Mutating an antibody Fv against ribosomal protein eL31

The binder covers a surface of Aeropyrum pernix large ribosomal subunit protein eL31 made of several strands, one side of a helix, and loops rich in arginine and lysine. Every binding verdict here, like every structure, comes from computation rather than measurement.

Target: MPSEGTWVYVVNLRRVYWGRRTRRAIRAVRMVREFVRRHTKADEVVIDNELNNYIWSRSREKPPARVKIIVSIREEEPEEGGERIRKAVVRLAGRKLRPGRYKG

Starting Fv: VH: QVQLQQSGPRLVRPSQTLSLTCAISGDSVSSNSAAWSWIRQSPSRGLEWLGRTYYRSDWYNDYAVSVKSRITVNPDTSRNQFTLQLNSVTPEDTALYYCARHDYDSYGYYFDYWGQGTLVTVSS VL: QSALTQPASVSGSPGQSITISCTGTSSDVGGWNYVSWYQQHPDKAPKVLLYEVSNRPSGVSSRFSGSKSGNTASLTISGLQAEDQADYHCSSYTSDSTYVFGGGTKLTVL

Co-folded model of the target and the binder:
């Protein structure tokens, strides 16, 4: 992966329906976070309110089966000093935005 | 071409409620690809984002901490517009008020279309 | 009291380069990749120059460039022209899913 940039992904969330109904939205958010960690090697993943609201919008038992996300990656030096970290900021993508790499 | 048309100037007395309207053409207030914001500008504070409304399977709002207790932003889908209500105004709320669109089909976070501005004066 | 700190004014001569700074915190400029810059001429609404720190929308001159280091973002205008005389505002997304702006910088072209 390049050090920094912006990507659009579609994340399949259907597997959250294999577990308890009452935890599906929680698992859906977790699944997005782990998807991003895996695909971008991010050290820290921040989920935007709009994305979280979309996942919870019907109920905790009925998250969307798929979600399109925008992932912005930046490497930062932490305030206390130390190694640079890869930070991913994840937000909801509009319906017209095609998956892929975007110049940043 | 998206256009945002704002209501005309307002004179409001302290403690009253400010109400402004922003009419949208070329897009829908209920677009899943947009969010609709109010931003104000004054000489003492510069630009200040106040809040937004957006539709993502349901309607949601986010508000700036400084005005959260007094602000409401509502869509009006039948008229394709959105409104600002700001309760209990003081002279500190005197400003030029803009409405603006954030386009989520672009991957960046910026306001791509702005209304012309509505001058609001809060004075007794 | 703007959330982001910009110099109140800067000036330069035609053809020169100038840089405007925008300083925030780790919860906005430092923590997010969503810093934007807006140009505002008198009596007009702001117009976006840069987004995501350094990206130019279609139609914006390559004379405008941006960068970020730590909690400070910078706008650089090269090849300064008379029409660049305007107010410049930075903005950033915040950890609370809100936006904040700088106080604005008046650029004077001498």
């Amino acid at each position: 992966m390049p050090s920094e940039g912006t990507w659009v992904y579609v994340v399949n969330l259907r597997r959250v329906y294999w577990g308890r109904r009452t935890r599906r939205a929680i698992r859906a958010v977790r699944m997005v976070r782990e998807f991003v960690r895996r695909h971008t090697k991010a050290d820290e993943v921040v989920i935007d309110n709009e994305l979280n609201n979309y996942i919870w919008s019907r109920s905790r038992e009925k998250p969307p089966a798929r979600v399109k996300i925008i992932v912005s990656i930046r490497e930062e030096e932490p305030e206390e000093g130390g190694e640079r970290i890869r930070k991913a900021v994840v937000r909801l993508a509009g319906r017209k935005l095609r998956p892929g790499r975007y110049k940043g | 071409q998206v256009q945002l048309q704002q209501s005309g100037p307002r004179l409001v007395r302290p403690s009253q409620t400010l109400s402004l309207t922003c009419a949208i053409s070329g897009d829908s207030v209920s677009s899943n690809s947009a969010a609709w914001s109010w931003i104000r500008q004054s000489p003492s504070r510069g630009l200040e984002w106040l809040g937004r409304t957006y539709y993502r399977s349901d309607w949601y709002n986010d508000y700036a901490v400084s005005v959260k207790s007094r602000i409401t932003v509502n869509p009006d889908t039948s008229r394709n517009q959105f409104t600002l209500q700001l309760n209990s105004v003081t002279p500190e709320d005197t400003a030029l008020y803009y409405c603006a669109r954030h386009d989520y089909d672009s991957y960046g976070y910026y306001f791509d279309y702005w209304g012309q501005g509505t001058l609001v004066t809060v004075s007794s | 009291q703007s959330a982001l700190t910009q110099p109140a004014s800067v000036s330069g001569s035609p053809g020169q380069s100038i840089t405007i700074s925008c300083t925030g915190t780790s919860s906005d400029v430092g923590g997010w990749n969503y810093v934007s810059w807006y140009q505002q001429h008198p009596d007009k609404a702001p117009k976006v120059l840069l987004y995501e720190v350094s990206n130019r929308p279609s139609g914006v001159s390559s004379r405008f460039s941006g960068s970020k280091s730590g909690n400070t973002a910078s706008l650089t205008i090269s090849g300064l022209q008379a029409e660049d005389q305007a107010d410049y505002h930075c903005s950033s997304y915040t950890s609370d899913s809100t936006y904040v702006f700088g106080g604005g910088t008046k650029l004077t072209v001498l």

Binder residues carry H: for the heavy chain or L: for the light, and target residues have no prefix. Numbering is sequential along each chain.

Trial 1. What happens to binding if we go with H:Y107E+H:Y110A+H:Y113I?

Prediction: It gets weaker. In the starting design, H:Y107 in CDR-H3 rests against T6, Y102 and K103 and hydrogen-bonds to the K103 backbone, while its own backbone bonds to R91. The other two tyrosines make no lasting target contact, though they may support the loop. The mutant cannot be placed reliably, so the cause is uncertain. The starting design stays.

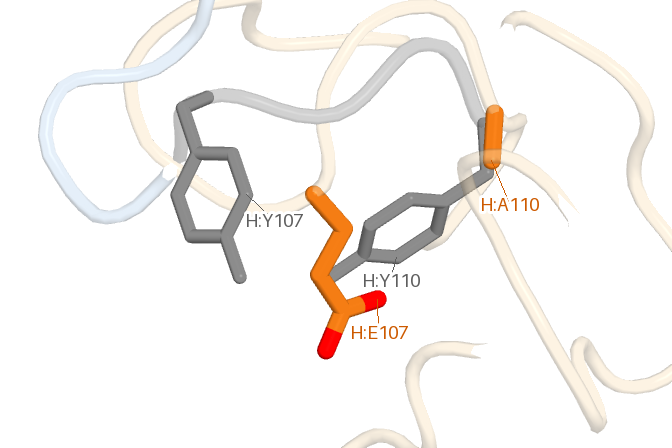
H:Y107E and H:Y110A, with the old binder overlaid on the new pose, old side chains gray, new ones orange, and no target residue (otherwise blue) near enough to draw. Dashes in these pictures mark polar contacts in a single prediction; the text goes by what most predictions agree on, which may be fewer bonds.

Trial 2. Would H:Y107E+L:G31D make this binder worse or better at binding the target?

Prediction: Worse. The same ring is removed, and CDR-L1 loses a glycine whose backbone hydrogen-bonds to K87. No dependable pose emerges, but glutamate plausibly cannot replace a broad aromatic face. Neither mutation is kept.

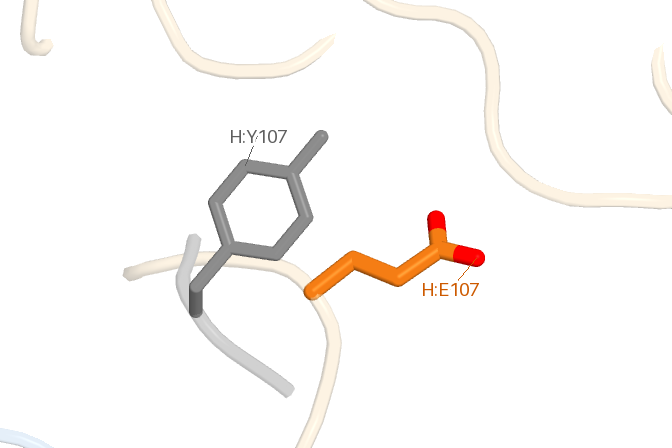
H:Y107E, with the old binder overlaid on the new pose and no target residue in range.

Trial 3. Is H:S57D+H:Y107E harmful or helpful?

Prediction: Very harmful, apparently. H:S57 in CDR-H2 only grazes the target's Y54 and S57, and with the mutant's placement uncertain, contacts cannot explain the larger drop. H:Y107E is the common suspect so far, although it has always come with other mutations. The starting design remains.

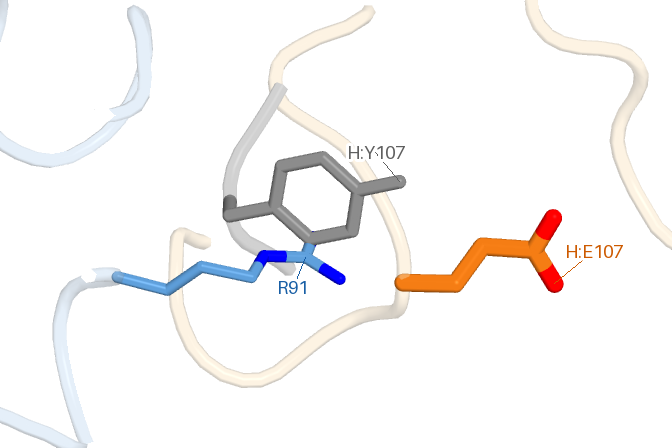
H:Y107E and the target's R91, with the old binder overlaid on the new pose.

Trial 4. What is the binding outcome of H:N32D?

Prediction: No meaningful shift. The CDR-H1 asparagine hardly reaches R95, whereas aspartate forms a salt bridge with it. The attraction may do little more than repay the cost of taking water away from both charges. The mutation is not adopted here.

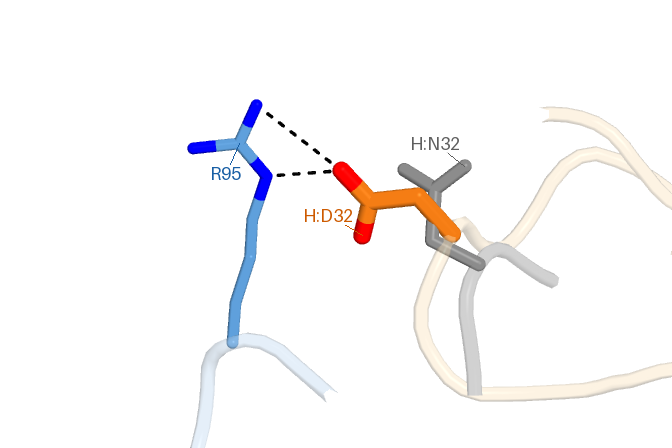
H:N32D with the target's R95.

Trial 5. Assume L:N33D+L:E52Y+L:D96S+L:Y99W is introduced. Is binding expected to drop?

Prediction: No, it is expected to rise. In CDR-L1, L:N33D turns simple contact with R74 into a salt bridge. In CDR-L2, a glutamate that skims the surface becomes a tyrosine that hydrogen-bonds to T6 and S72 and lies against K103. In CDR-L3, L:S96 only brushes N49 and L:W99 has no stable contact, like their predecessors.

Elsewhere, H:Y109 gains a hydrogen bond to E50, and H:Y107 loses its bond to the K103 backbone. L:D33 and L:Y52 look like the main contributors, but neither is isolated. All four mutations enter the best design so far.

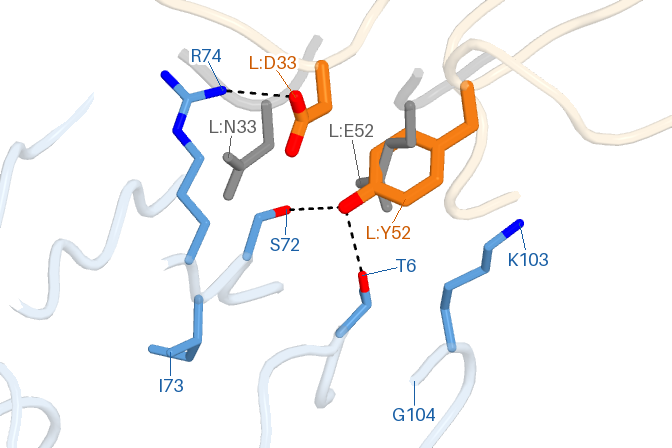
L:E52Y and L:N33D with the target's T6, S72, R74 and K103.

Trial 6. What happens to binding with H:N32W+H:Y54R+H:Y109Q?

Prediction: It gets much weaker. Beforehand, H:Y54 in CDR-H2 leans on E50, H:Y109 in CDR-H3 bonds to E50 and lies against R91, and H:N32 grazes R95. The mutant has no trustworthy pose. Removing both rings may cost packing, and arginine may suit this largely basic surface poorly, but the effects cannot be separated. The set is dropped.

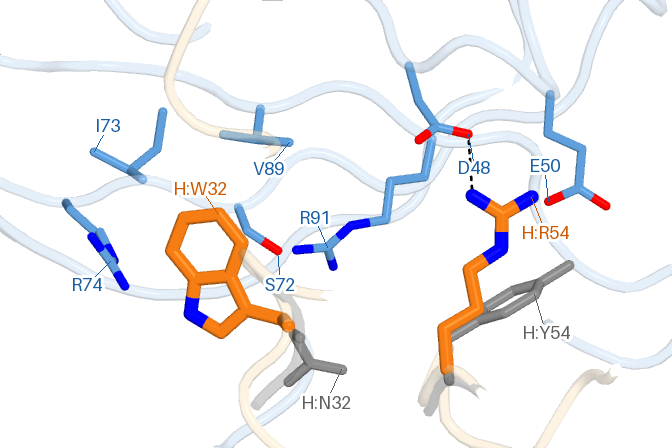
H:N32W and H:Y54R, with the old binder overlaid on the new pose, and target residues including D48, E50, R74 and R91.

Trial 7. Would H:N32D+H:Y107F+L:S36L+L:S95Y make binding worse or better?

Prediction: Better. In CDR-L3, L:S95 scarcely meets N49, while the longer tyrosine rests on V46 and hydrogen-bonds to K87. H:D32 again pairs with R95. H:F107 keeps the contacts with T6 and Y102 and the backbone bond to R91, though not the K103 contact, suggesting that the ring matters more than its hydroxyl. L:S36L makes no lasting contact before or after. The credit belongs to the group, which is carried forward.

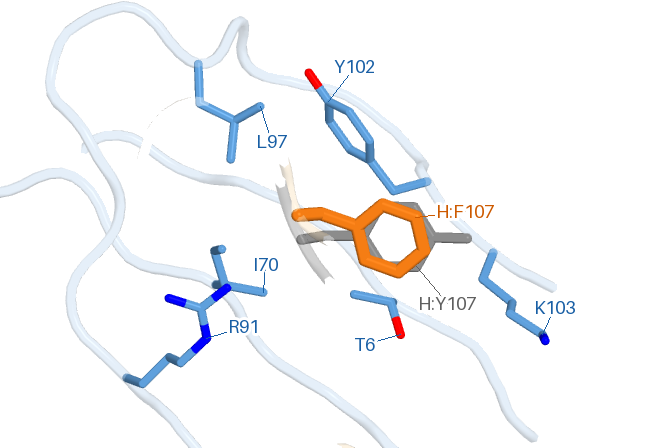
H:Y107F with the target's T6, I70, R91, L97, Y102 and K103.

Trial 8. Is L:W32Y+L:Y34W+L:L36T harmful or helpful?

Prediction: Probably harmful. All three lie in CDR-L1. L:W32 spans D48 and V89, but the smaller tyrosine covers only V89. L:Y34W keeps its packing against R91 and adds S72, yet gives up the hydrogen bond to R91, and L:Y52 loses its bond to S72. L:L36T stays out of steady contact. Either ring swap could be responsible, and none of the mutations is kept.

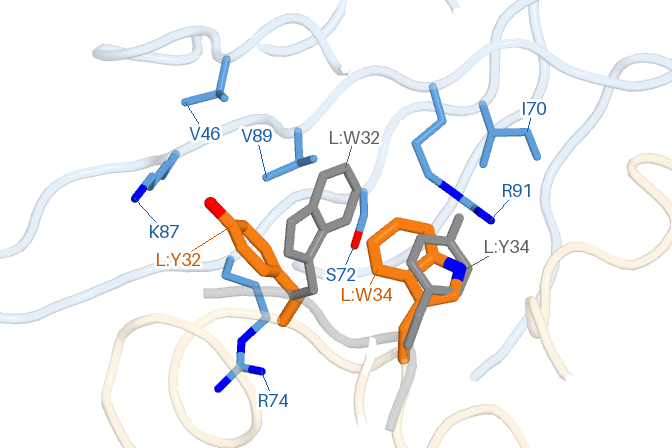
L:W32Y and L:Y34W with target residues including S72, V89 and R91.

Trial 9. What is the binding outcome of H:D58K+H:H102Q+L:L36T?

Prediction: No real change. H:D58K reverses a charge in CDR-H2, but either side chain only brushes the target's S57. The other positions, in CDR-H3 and CDR-L1, have no persistent target contact, which may explain the tolerance. The best design so far stands.

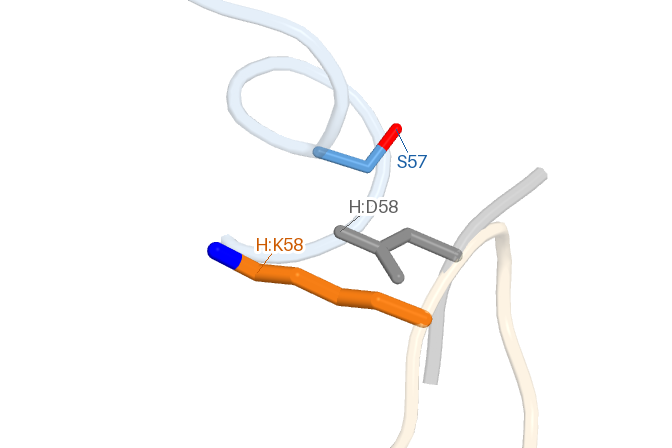
H:D58K with the target's S57.

Trial 10. Suppose H:D58K+L:Y34F+L:L36T is introduced. Is binding expected to drop?

Prediction: Yes, it is. L:F34 still lies against R91 but lacks the hydroxyl to hydrogen-bond with it, and L:Y52 loses its packing on T6 and its bond to S72. H:K58 and L:T36 remain marginal to the interface, as in the neutral trial 9. This points to L:Y34F, and fits the loss of the same R91 bond with tryptophan. The set is discarded.

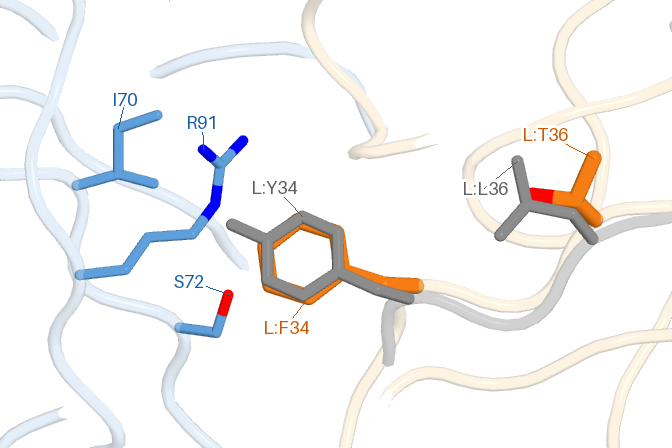
L:Y34F and L:L36T with the target's I70, S72 and R91.

Trial 11. What happens to binding if we choose H:Y109W?

Prediction: It improves. Tryptophan keeps this CDR-H3 position against R91, although the tyrosine's hydrogen bond to E50 disappears. H:R52 also loses its salt bridge to E50, while the like-charged framework residue H:D62 no longer sits close to that glutamate. The larger ring may offer arginine a better face for stacking and cation-pi attraction. The mutation joins the best design so far.

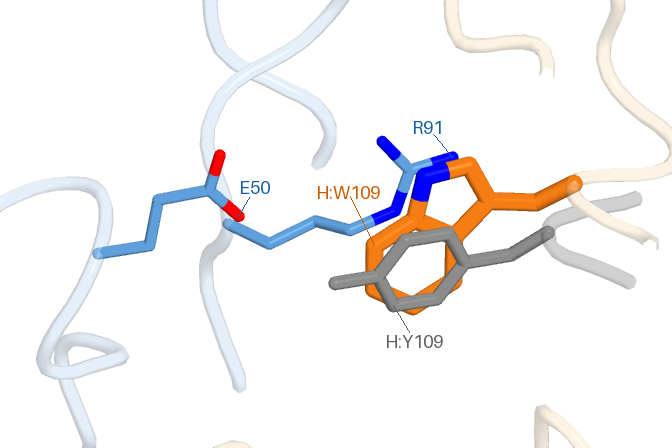
H:Y109W with the target's E50 and R91.

Trial 12. Would L:S96Q make binding worse or better?

Prediction: Neither. Glutamine, like serine, only skims N49 from CDR-L3. Contacts shift elsewhere, with H:R52 regaining E50 and H:D105 losing its bond to the R95 backbone, to no evident net effect. Serine stays.

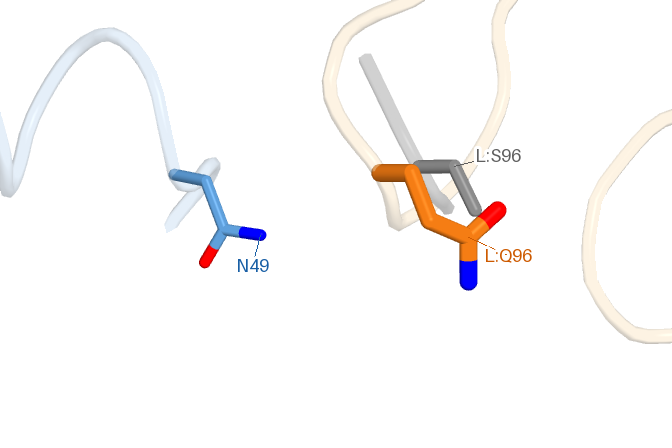
L:S96Q with the target's N49.

Trial 13. Is H:D58K+L:L36T harmful or helpful?

Prediction: Neither, apparently. Where aspartate hardly reaches the target's S57, lysine now rests on it and hydrogen-bonds to its backbone. L:T36 still has no stable contact. Meanwhile H:F107 loses packing against T6, I70 and K103, so gains and losses may cancel. The pair is left out.

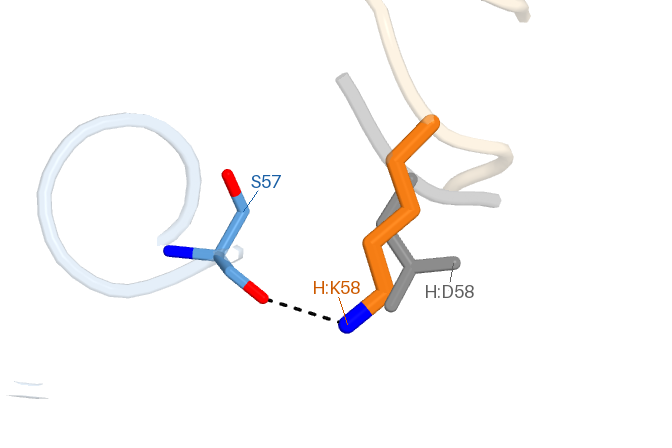
H:D58K with the target's S57.

Trial 14. What is the binding outcome of L:W32Y+L:L36T?

Prediction: A reduction. L:W32 covers D48, V89 and R91. Tyrosine retains only V89 of these, while adding a backbone hydrogen bond to R74. L:Y52 and L:Y95 also lose their packing on T6 and V46, respectively. Since the noncontacting L:T36 is tolerated in trials 9 and 13, the smaller ring is the likelier cause. Neither mutation is kept.

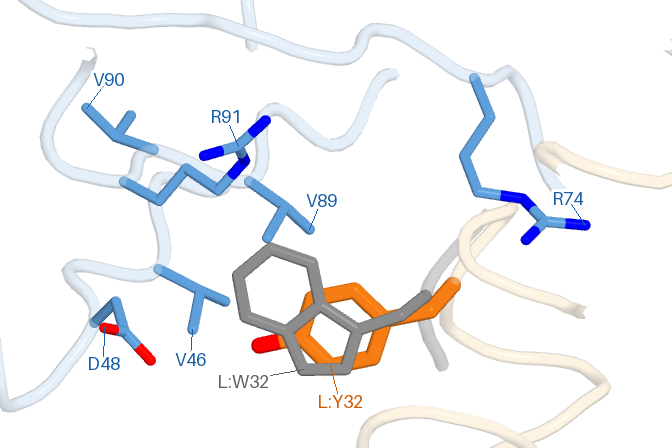
L:W32Y with the target's V46, D48, R74, V89, V90 and R91.

The best design overall comes from trial 11 and carries H:N32D+H:Y107F+H:Y109W+L:N33D+L:S36L+L:E52Y+L:S95Y+L:D96S+L:Y99W. It is predicted to bind far better than the start, with moderate confidence in the modelled interface.

Final Fv: VH: QVQLQQSGPRLVRPSQTLSLTCAISGDSVSSDSAAWSWIRQSPSRGLEWLGRTYYRSDWYNDYAVSVKSRITVNPDTSRNQFTLQLNSVTPEDTALYYCARHDYDSFGWYFDYWGQGTLVTVSS VL: QSALTQPASVSGSPGQSITISCTGTSSDVGGWDYVLWYQQHPDKAPKVLLYYVSNRPSGVSSRFSGSKSGNTASLTISGLQAEDQADYHCSSYTYSSTWVFGGGTKLTVL

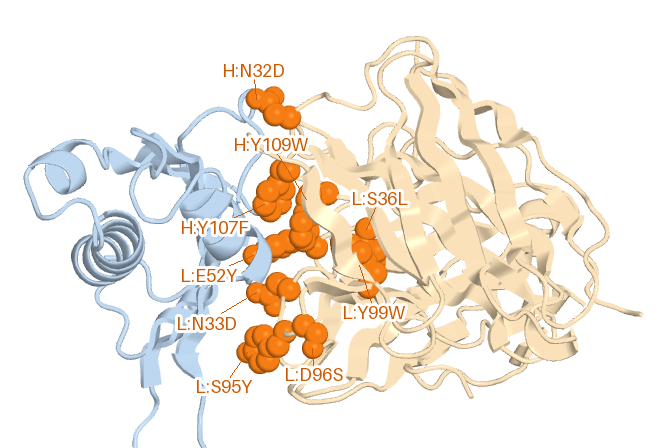
The final complex, with the target pale blue, the binder pale orange, and side chains that differ from the start as orange spheres.

Against this target, the predictions favor aromatic side chains around R91: tryptophan at H:109, tryptophan at L:32 extending over D48 and V89, and tyrosine at L:34 with its hydroxyl intact. They also favor a ring at H:107 against T6 and Y102, where phenylalanine suffices. Tyrosines at L:52 and L:95 and aspartates at L:33 and H:32, the latter pair facing R74 and R95, are favored as parts of groups, though H:N32D alone is neutral. Unchanged residues complete the modelled interface, with H:Y54, H:R56 and H:Y104 around E50, H:Y60 on the helix, H:D105 along the R95 and K96 backbone, and L:Y93 and L:S97 at D48.

The predictions argue against glutamate at H:107, a smaller ring at L:32, replacing L:Y34, and the combination H:N32W+H:Y54R+H:Y109Q. They show little to gain from the changes tried at the rim positions H:58 and L:96.